# Nanobody variants against a polymerase beta nucleotidyltransferase domain protein

The starting design is a 122-residue nanobody set against helices, strands and loops of a polymerase beta nucleotidyltransferase domain-containing protein from Bacillota. All structures and binding outcomes here come from computation, not measurement.

Target: MTSNFISVETIMEKITPIFEKYPINKAILFGSYAKGDATINSDVDLYIDTNGKLRGLDFVGLLEILVNTLEMDIDLIDKSHIEQDSLIMQEIENGGMVIYEKSKDYSKDN

Starting binder: EVQLVESGGGVVQPGGSLRLSCAASGFTLSDHTMYWYRQAAGIERELIASITKYGITIYADSVKGRFTISRDNSENTMYLQMNSLRAEDTGLYYCVKYNPNAVASGGSFRVWGQGTLVTVSS

A model of the two together, with the target as the first chain:
């Protein structure tokens, strides 16, 4: 494994304020970052659960914000983009790491 | 050397169709998420579609249902099929690959092609 150019902790720190602005219930990191074998050339693979509330324009806008913020190549996948029993969903379920979960009961701003 | 060459643009009437191509060299296209941007005159470039390395396609609402990304890995080429074209689709269309390693060397994060012009007019 080469050096860990960006840590999962850094990813979590940078994405949390962004995700708070969107209707995102949960985000799961998968792929090499979740496995602990990411390199400087690795994509950041993110699965997000929006319960269908993030529209296409908002989605591509979110992707671009994440790319600009992390300065990483990002695979951003929504629950609605994949079939529940697909191979990629199995990878997410078996090896994914929850890195963001929105609190349903509280507002951060009064 | 990473290079992207767009082609297939042209003049078409409203309701018409075009297929754009993005020929890639210097990397394997299917190993990366690839992007389509467009730019109308006087407006900043906008991201309209992407295809992930897993083959999952994502579209802006303005093109969803009318545009389709596909790729041919044996030709190292990505396509954008544009149907039901409207006047507001007129613009310069770019394919894009992100290149985060280039930033450390003072290079550009986004690798752009030269663009291919699409004009939708009566």
């Amino acid at each position: 494994m080469t050096s860990n150019f960006i840590s999962v902790e850094t990813i979590m720190e940078k994405i949390t304020p962004i995700f708070e602005k969107y209707p995102i219930n949960k985000a799961i990191l998968f792929g090499s970052y979740a496995k602990g074998d990411a390199t400087i050339n690795s994509d950041v693979d993110l699965y997000i659960d929006t319960n269908g509330k993030l529209r296409g324009l908002d989605f591509v806008g979110l992707l671009e914000i994440l790319v600009n913020t992390l300065e990483m190549d990002i695979d951003l996948i929504d629950k609605s983009h994949i079939e529940q029993d697909s191979l990629i969903m199995q990878e997410i379920e078996n090896g994914g790491m929850v890195i963001y979960e929105k609190s349903k009961d509280y507002s951060k701003d009064n | 050397e990473v290079q992207l060459v767009e082609s297939g643009g042209g003049v078409v009437q409203p309701g018409g169709s075009l297929r754009l191509s993005c020929a890639a060299s210097g990397f394997t296209l299917s190993d990366h998420t690839m992007y389509w941007y467009r730019q109308a005159a006087g407006i900043e470039r906008e991201l309209i579609a992407s295809i992930t390395k897993y083959g999952i396609t994502i579209y802006a609402d303005s093109v969803k249902g009318r545009f389709t990304i596909s790729r041919d890995n044996s030709e190292n080429t990505m396509y954008l099929q544009m149907n039901s074209l409207r006047a507001e689709d007129t613009g310069l269309y770019y394919c894009v690959k992100y290149n985060p390693n280039a930033v450390a060397s003072g290079g550009s994060f986004r690798v752009w092609g030269q663009g291919t012009l699409v004009t939708v007019s009566s």

Numbering is sequential along each chain, and residues belong to the binder unless labelled as the target's. CDR1 and K53 in CDR2 face the acidic target residues D43, D45, D73 and D75. Other CDR2 and framework residues cover hydrophobic surface, including target F59, V60 and I88, while CDR3 reaches the helix carrying target E64, V67 and N68. Each trial mutates the parent, the best design so far.

## Trial 1: I to N at position 58, R to D at position 110

I58 in CDR2 rests on target F59 and H81. R110 in CDR3 forms a salt bridge with target E64 and a hydrogen bond with target N68. Introduced into the parent, the mutations produce a loss in predicted binding and are dropped.

No reliable pose emerges. Placing an acid near target E64 and removing hydrophobic surface could both contribute.

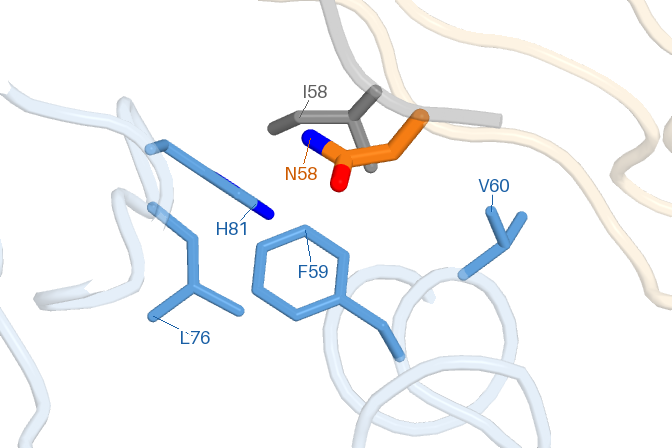
I to N at position 58 near target F59, V60, L76 and H81, with the old side chain gray, the new one orange and target residues blue. Throughout, dashed lines are the polar contacts of just the one model drawn; the discussion ignores those that don't recur across predictions.

## Trial 2: T to A at position 33, R to D at position 110

T33 in CDR1 hydrogen-bonds to target D75, and R110 pairs with target E64. This variant's modelled engagement with the target likely fades, so the parent stays.

Its placement is again uncertain. The charge reversal shared with trial 1 is a suspect, though it is not tested alone.

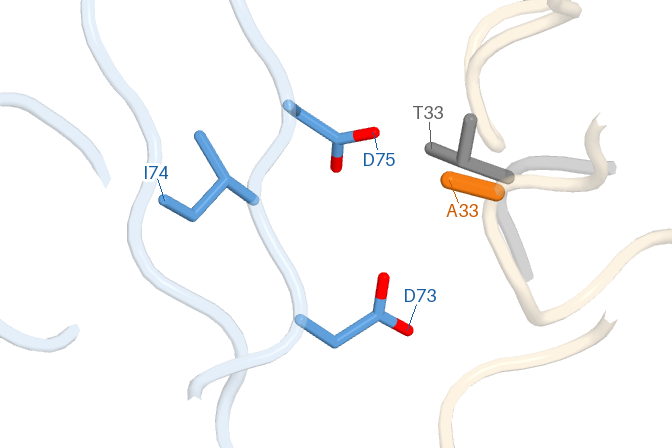
T to A at position 33 beside target D73, I74 and D75.

## Trial 3: Y to R at position 35, Y to H at position 54, Y to F at position 59

Y35 in CDR1 hydrogen-bonds to target D73. In CDR2, Y54 lies against target F30, D45 and I88, and Y59 grazes target V60. The variant roughly keeps its predicted affinity and is not adopted.

R35 forms a salt bridge with target D73 and bonds to the backbone of target I74. H54 retains only target I88, and F59 remains peripheral. New polar contacts may offset lost packing.

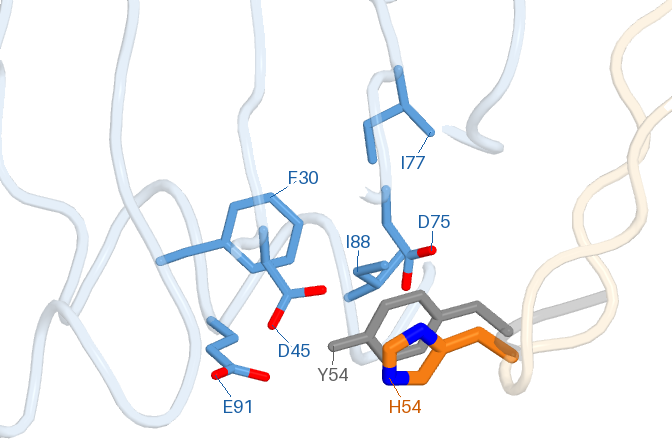
Y to H at position 54 near target F30, D45 and I88.

## Trial 4: T to A at position 33, Y to R at position 54, V to R at position 103

T33 bonds to target D75, Y54 covers target F30, D45 and I88, and V103 in CDR3 has no lasting contact. Seemingly, the variant's computed affinity is higher than the parent's, and all three mutations carry forward.

R54 forms salt bridges with target D45 and D75, taking them over from K53, and still touches target I88. R103 hydrogen-bonds to target N4, while A33 only brushes target D73. Arginine plausibly suits acids bordered by hydrophobic surface, but the mutations' effects are not separated.

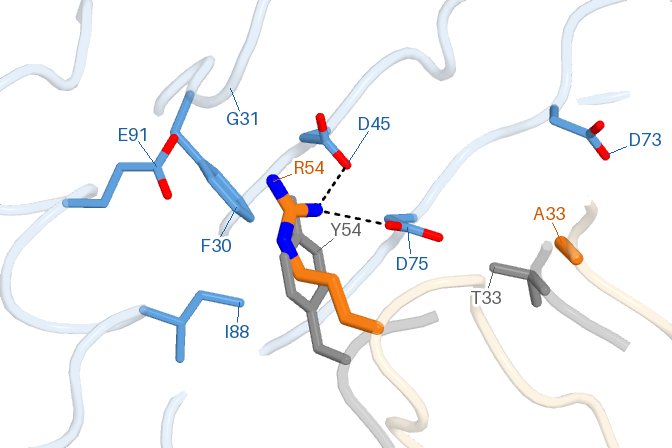
Y to R at position 54 and T to A at position 33, with target D45, D73, D75 and I88.

## Trial 5: I to N at position 58, R to K at position 110

I58 contacts target F59 and H81, and R110 engages target E64 and N68. The pair of mutations appears detrimental to predicted binding and is set aside.

N58 keeps both neighbours and adds a hydrogen bond to target H81. K110 holds target N68 but loses the salt bridge, and R54 loses its bridge to target D45. Weaker charge pairing or a polar group on hydrophobic surface could be responsible.

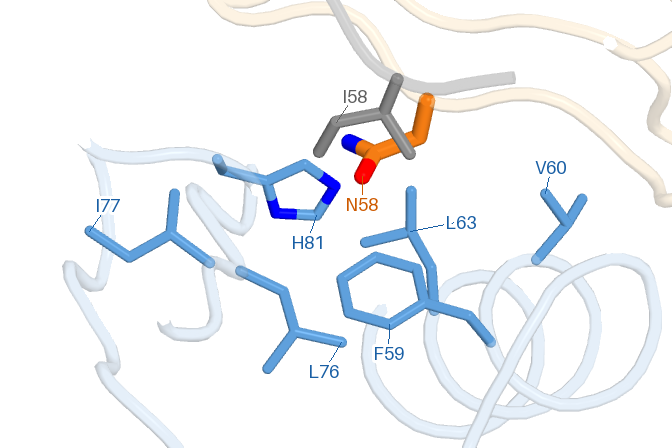
I to N at position 58 among target F59, V60 and H81.

## Trial 6: T to N at position 52, N to Q at position 101

T52 in CDR2 sits against target D75. N101 in CDR3 touches target I40 and bonds to its backbone. With both mutations tried, binding rises sharply, per model, and this variant becomes the parent.

The binder shifts. N52 only skims target D75 and L76, and Q101 bonds to the backbone of target E71. Y35, L47 and R54 gain packing with target V60, L57 and D75, respectively, while Y35 and Y37 give up hydrogen bonds to target D73 and E64. The gain may come from this overall reseating.

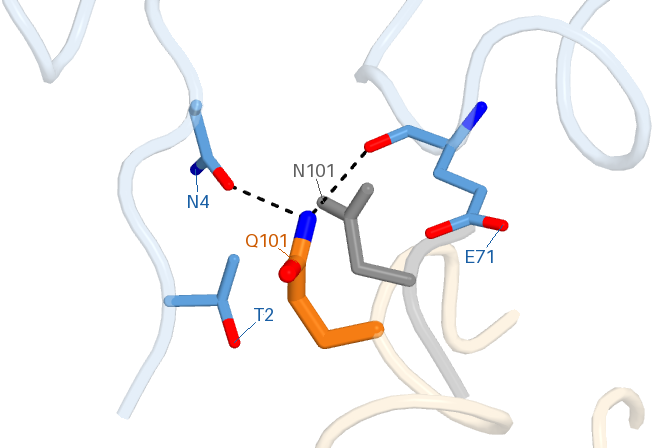
N to Q at position 101 near target T2, N4 and E71, with the old binder laid onto the new pose.

## Trial 7: N to T at position 52, R to Y at position 54

N52 makes little contact, whereas R54 bridges target D45 and D75 and lies along target I77 and I88. Introduced into the parent, these reversions produce a large loss in predicted binding and are discarded.

The pose moves, with T52 against target D75 and Y54 against target F30 and I88. Neutral tyrosine cannot replace the salt bridges, which probably explains part of the loss.

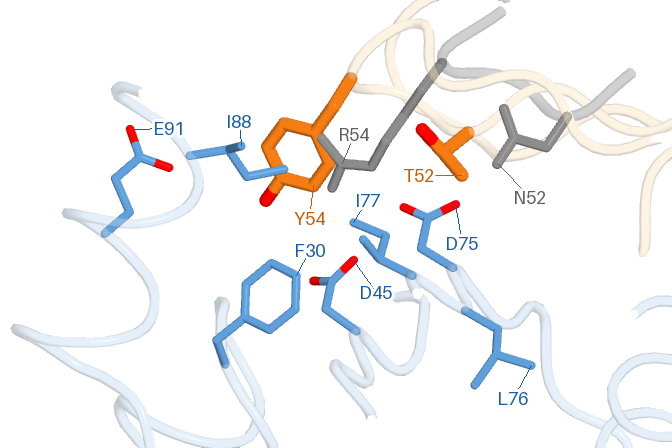
R to Y at position 54 and N to T at position 52, with target F30, D45, D75 and I88.

## Trial 8: N to T at position 52

N52 lightly touches target D75 and L76. The variant's modelled engagement likely fades, and N52 stays.

T52 presses on target D75. Y35 and Y37 recover their earlier hydrogen bonds, and the packing gained in trial 6 disappears. Position 52 thus seems to influence how the whole binder sits, perhaps because threonine's branching close to the backbone fits the newer pose poorly.

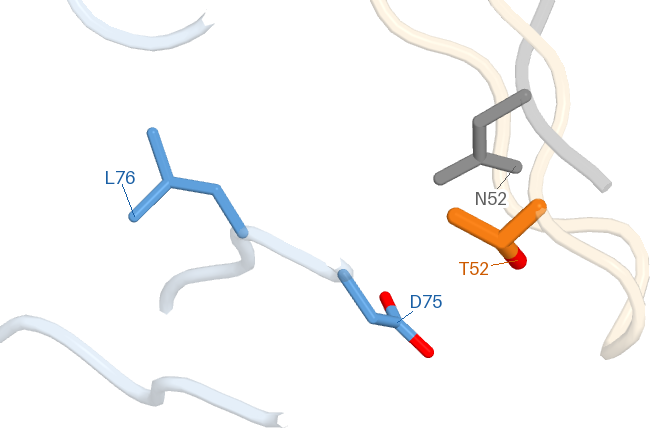
N to T at position 52 beside target D75 and L76.

## Trial 9: N to I at position 52, I to T at position 58

N52 skims the target, while I58 now covers target G56, F59 and V60. The variant loses much of its predicted affinity and is rejected.

I52 contacts target D75 and I77, T58 meets target F59 and H81, and the shifted binder loses packing on target L57 and V60. Isoleucine branches like threonine and may disturb the pose similarly at 52. The smaller residue at 58 may add to the cost.

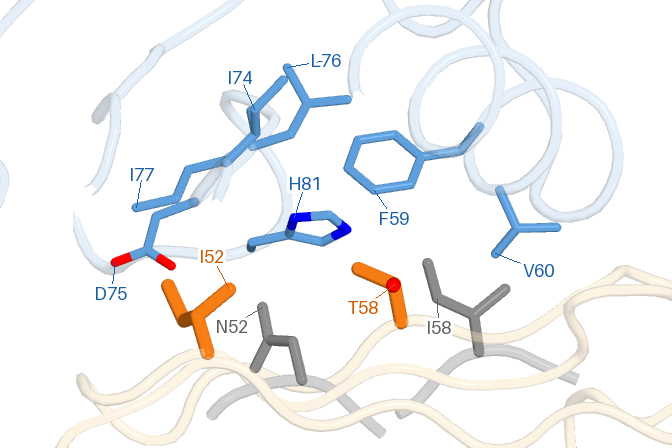
I to T at position 58 and N to I at position 52, with target F59, D75, I77 and H81.

## Trial 10: S to M at position 50, I to W at position 58, Q to S at position 101

S50 in CDR2 grazes target V60, I58 covers that same patch, and Q101 bonds to the backbone of target E71. Seemingly, computed affinity is far lower than the parent's, and none of the mutations is kept.

There is no dependable pose to inspect. Two bulkier side chains might crowd target V60, and serine may be too short for the backbone bond.

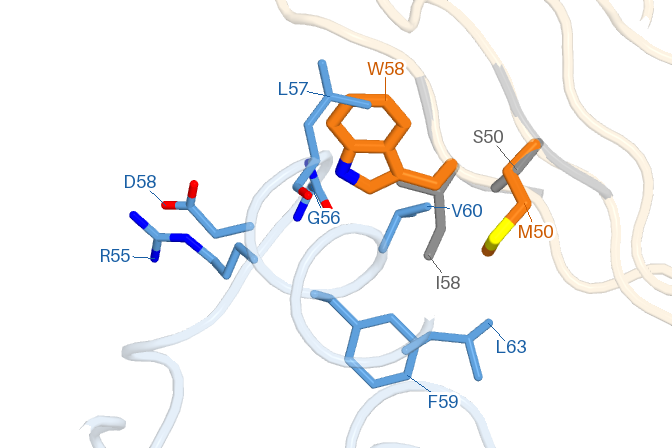
I to W at position 58 and S to M at position 50 near target G56, F59 and V60, with the variant laid onto the parent's pose.

## Trial 11: R to Y at position 54, Y to F at position 98, F to P at position 109

R54 pairs with target D45 and D75. In CDR3, Y98 touches target E64, and F109 lies on target E64, V67 and N68. The combination appears strongly detrimental to predicted binding, so the parent stands.

In a shifted pose, Y54 packs without salt bridges, F98 moves to target V67 and E71 through D73, and P109 touches only target E71. Lost charge pairing and reduced helix coverage may both matter.

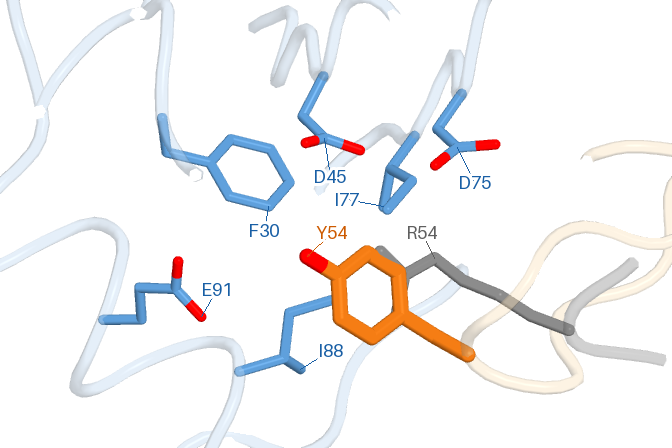
R to Y at position 54 near target F30, D45, D75 and I88.

## Trial 12: R to Y at position 54

R54 engages target D45, D75, I77 and I88. With tyrosine tried alone, binding drops steeply, per model, and arginine is retained.

Y54 rests on target F30, I77 and I88, and the binder slips from its contacts with target G56, L57 and V60. The salt bridges likely help anchor the parent's pose.

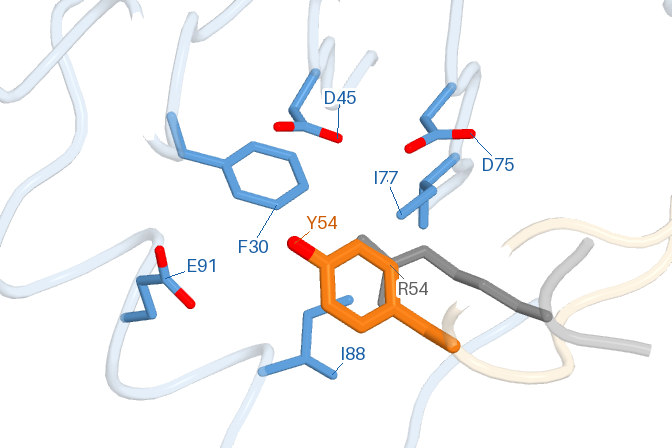
R to Y at position 54 among target F30, D45, D75, I77 and I88.

## Trial 13: K to H at position 53, Y to R at position 59, P to F at position 100

K53 bridges to target D43, Y59 brushes target G56 and L57, and P100 in CDR3 nestles among target V67, E71, M72 and D73. Introduced into the parent, the mutations produce a large predicted loss in binding and are dropped.

The pose is unresolved. Mostly neutral histidine may forfeit the salt bridge, and phenylalanine may overfill the proline's site.

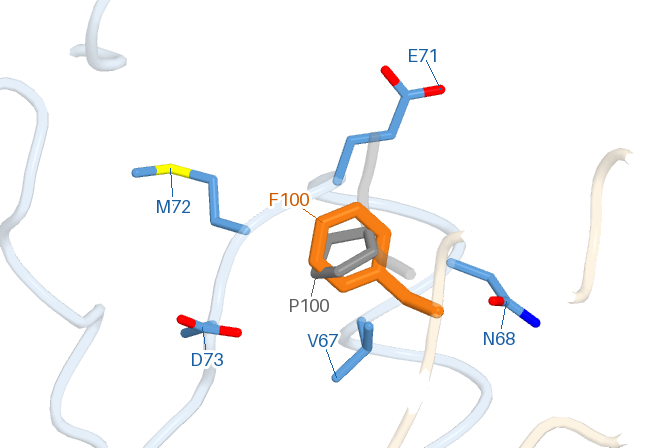
P to F at position 100 near target V67, E71, M72 and D73.

## Trial 14: R to Y at position 54, Y to V at position 98

R54 holds target D45 and D75, and Y98 leans on target E64. The variant's modelled engagement likely remains steady, and the parent is kept.

The binder shifts, placing Y54 on target F30, D75, I77 and I88, V98 on target M72 and D73, and Y35 against target L63, V67 and D73. Compared with trial 12, valine compensates for the missing arginine, possibly by making room for another fit.

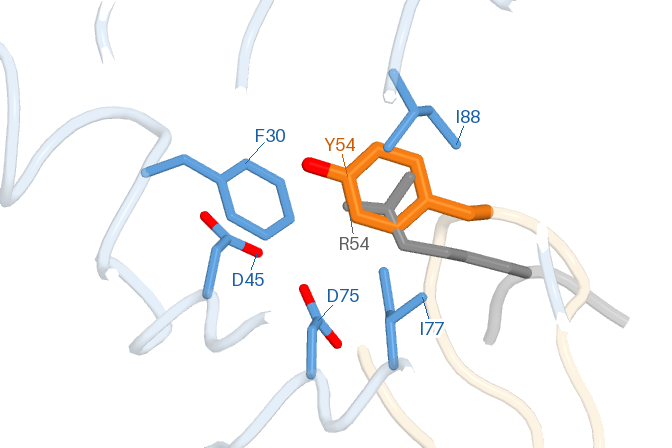
R to Y at position 54 with target F30, D45, D75 and I77.

## Trial 15: I to M at position 56, R to W at position 103

I56 in CDR2 touches target H81. R103 now hydrogen-bonds to target N68 and forms a salt bridge with target E71. The variant loses predicted affinity heavily and is not carried forward.

No trustworthy pose shows why. Tryptophan cannot keep the salt bridge, but methionine may also contribute.

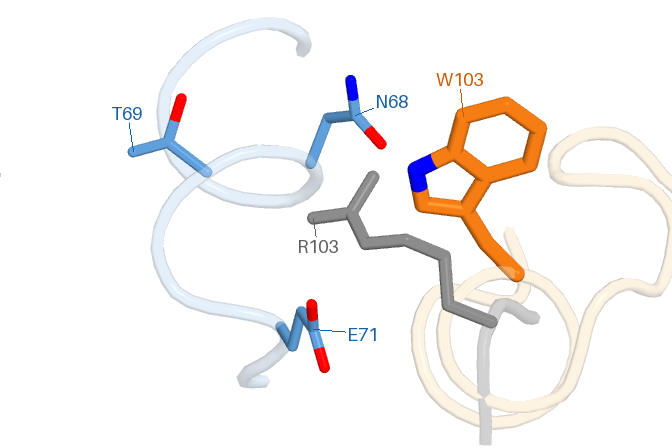
R to W at position 103 near target N68, T69 and E71, with the variant laid onto the parent's pose.

## Trial 16: R to K at position 110

R110 forms a salt bridge with target E64. Seemingly, the lysine variant's computed affinity is higher than the parent's, and it is adopted.

K110 preserves the bridge, and Y98 gains a hydrogen bond to target E64. The slimmer lysine may let both reach this acid. In trial 5, with an earlier pose and an accompanying mutation, lysine lacked the bridge, so its benefit may depend on context.

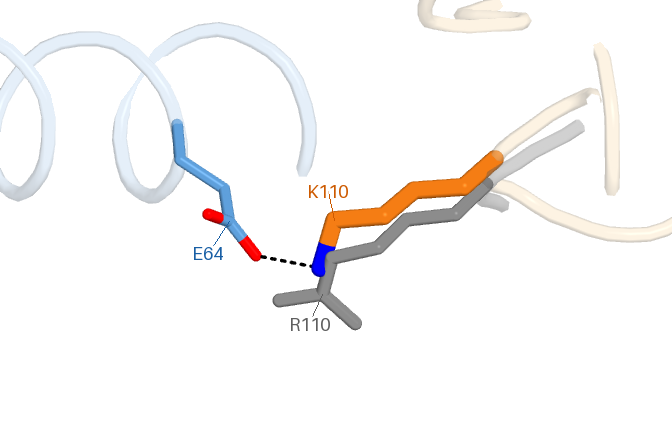
R to K at position 110 beside target E64.

## The overall best design

The trial 16 variant is predicted to bind far better than the start, with a confidently modelled interface. It carries A33, N52, R54, Q101, R103 and K110.

Final binder: EVQLVESGGGVVQPGGSLRLSCAASGFTLSDHAMYWYRQAAGIERELIASINKRGITIYADSVKGRFTISRDNSENTMYLQMNSLRAEDTGLYYCVKYNPQARASGGSFKVWGQGTLVTVSS

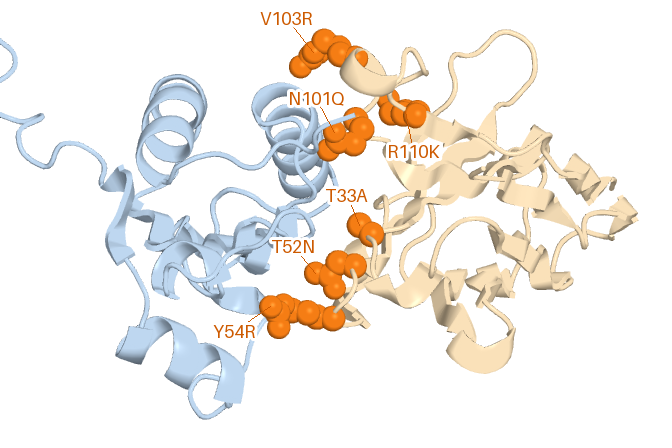
The final complex, with the target pale blue, the binder pale orange and side chains that differ from the start as orange spheres.

## What this target wants from a binder

The predictions favor positive side chains facing the target's acids: K53 at target D43, R54 at target D45 and D75, R103 at target E71, and K110, supported by Y98, at target E64. Y35, L47 and I58 cover the hydrophobic patch around target L57, F59 and V60, while P100 and F109 flank target V67. Asparagine is preferred at 52, apparently for the pose it permits, and Q101 reaches the target backbone.

The predictions disfavor threonine at 52, and tyrosine at 54 in the final pose unless valine at 98 accompanies it. Combined mutations also argue, less directly, against an acid at 110, isoleucine at 52, polar or oversized residues at 58, and large aromatics at 100 or 103.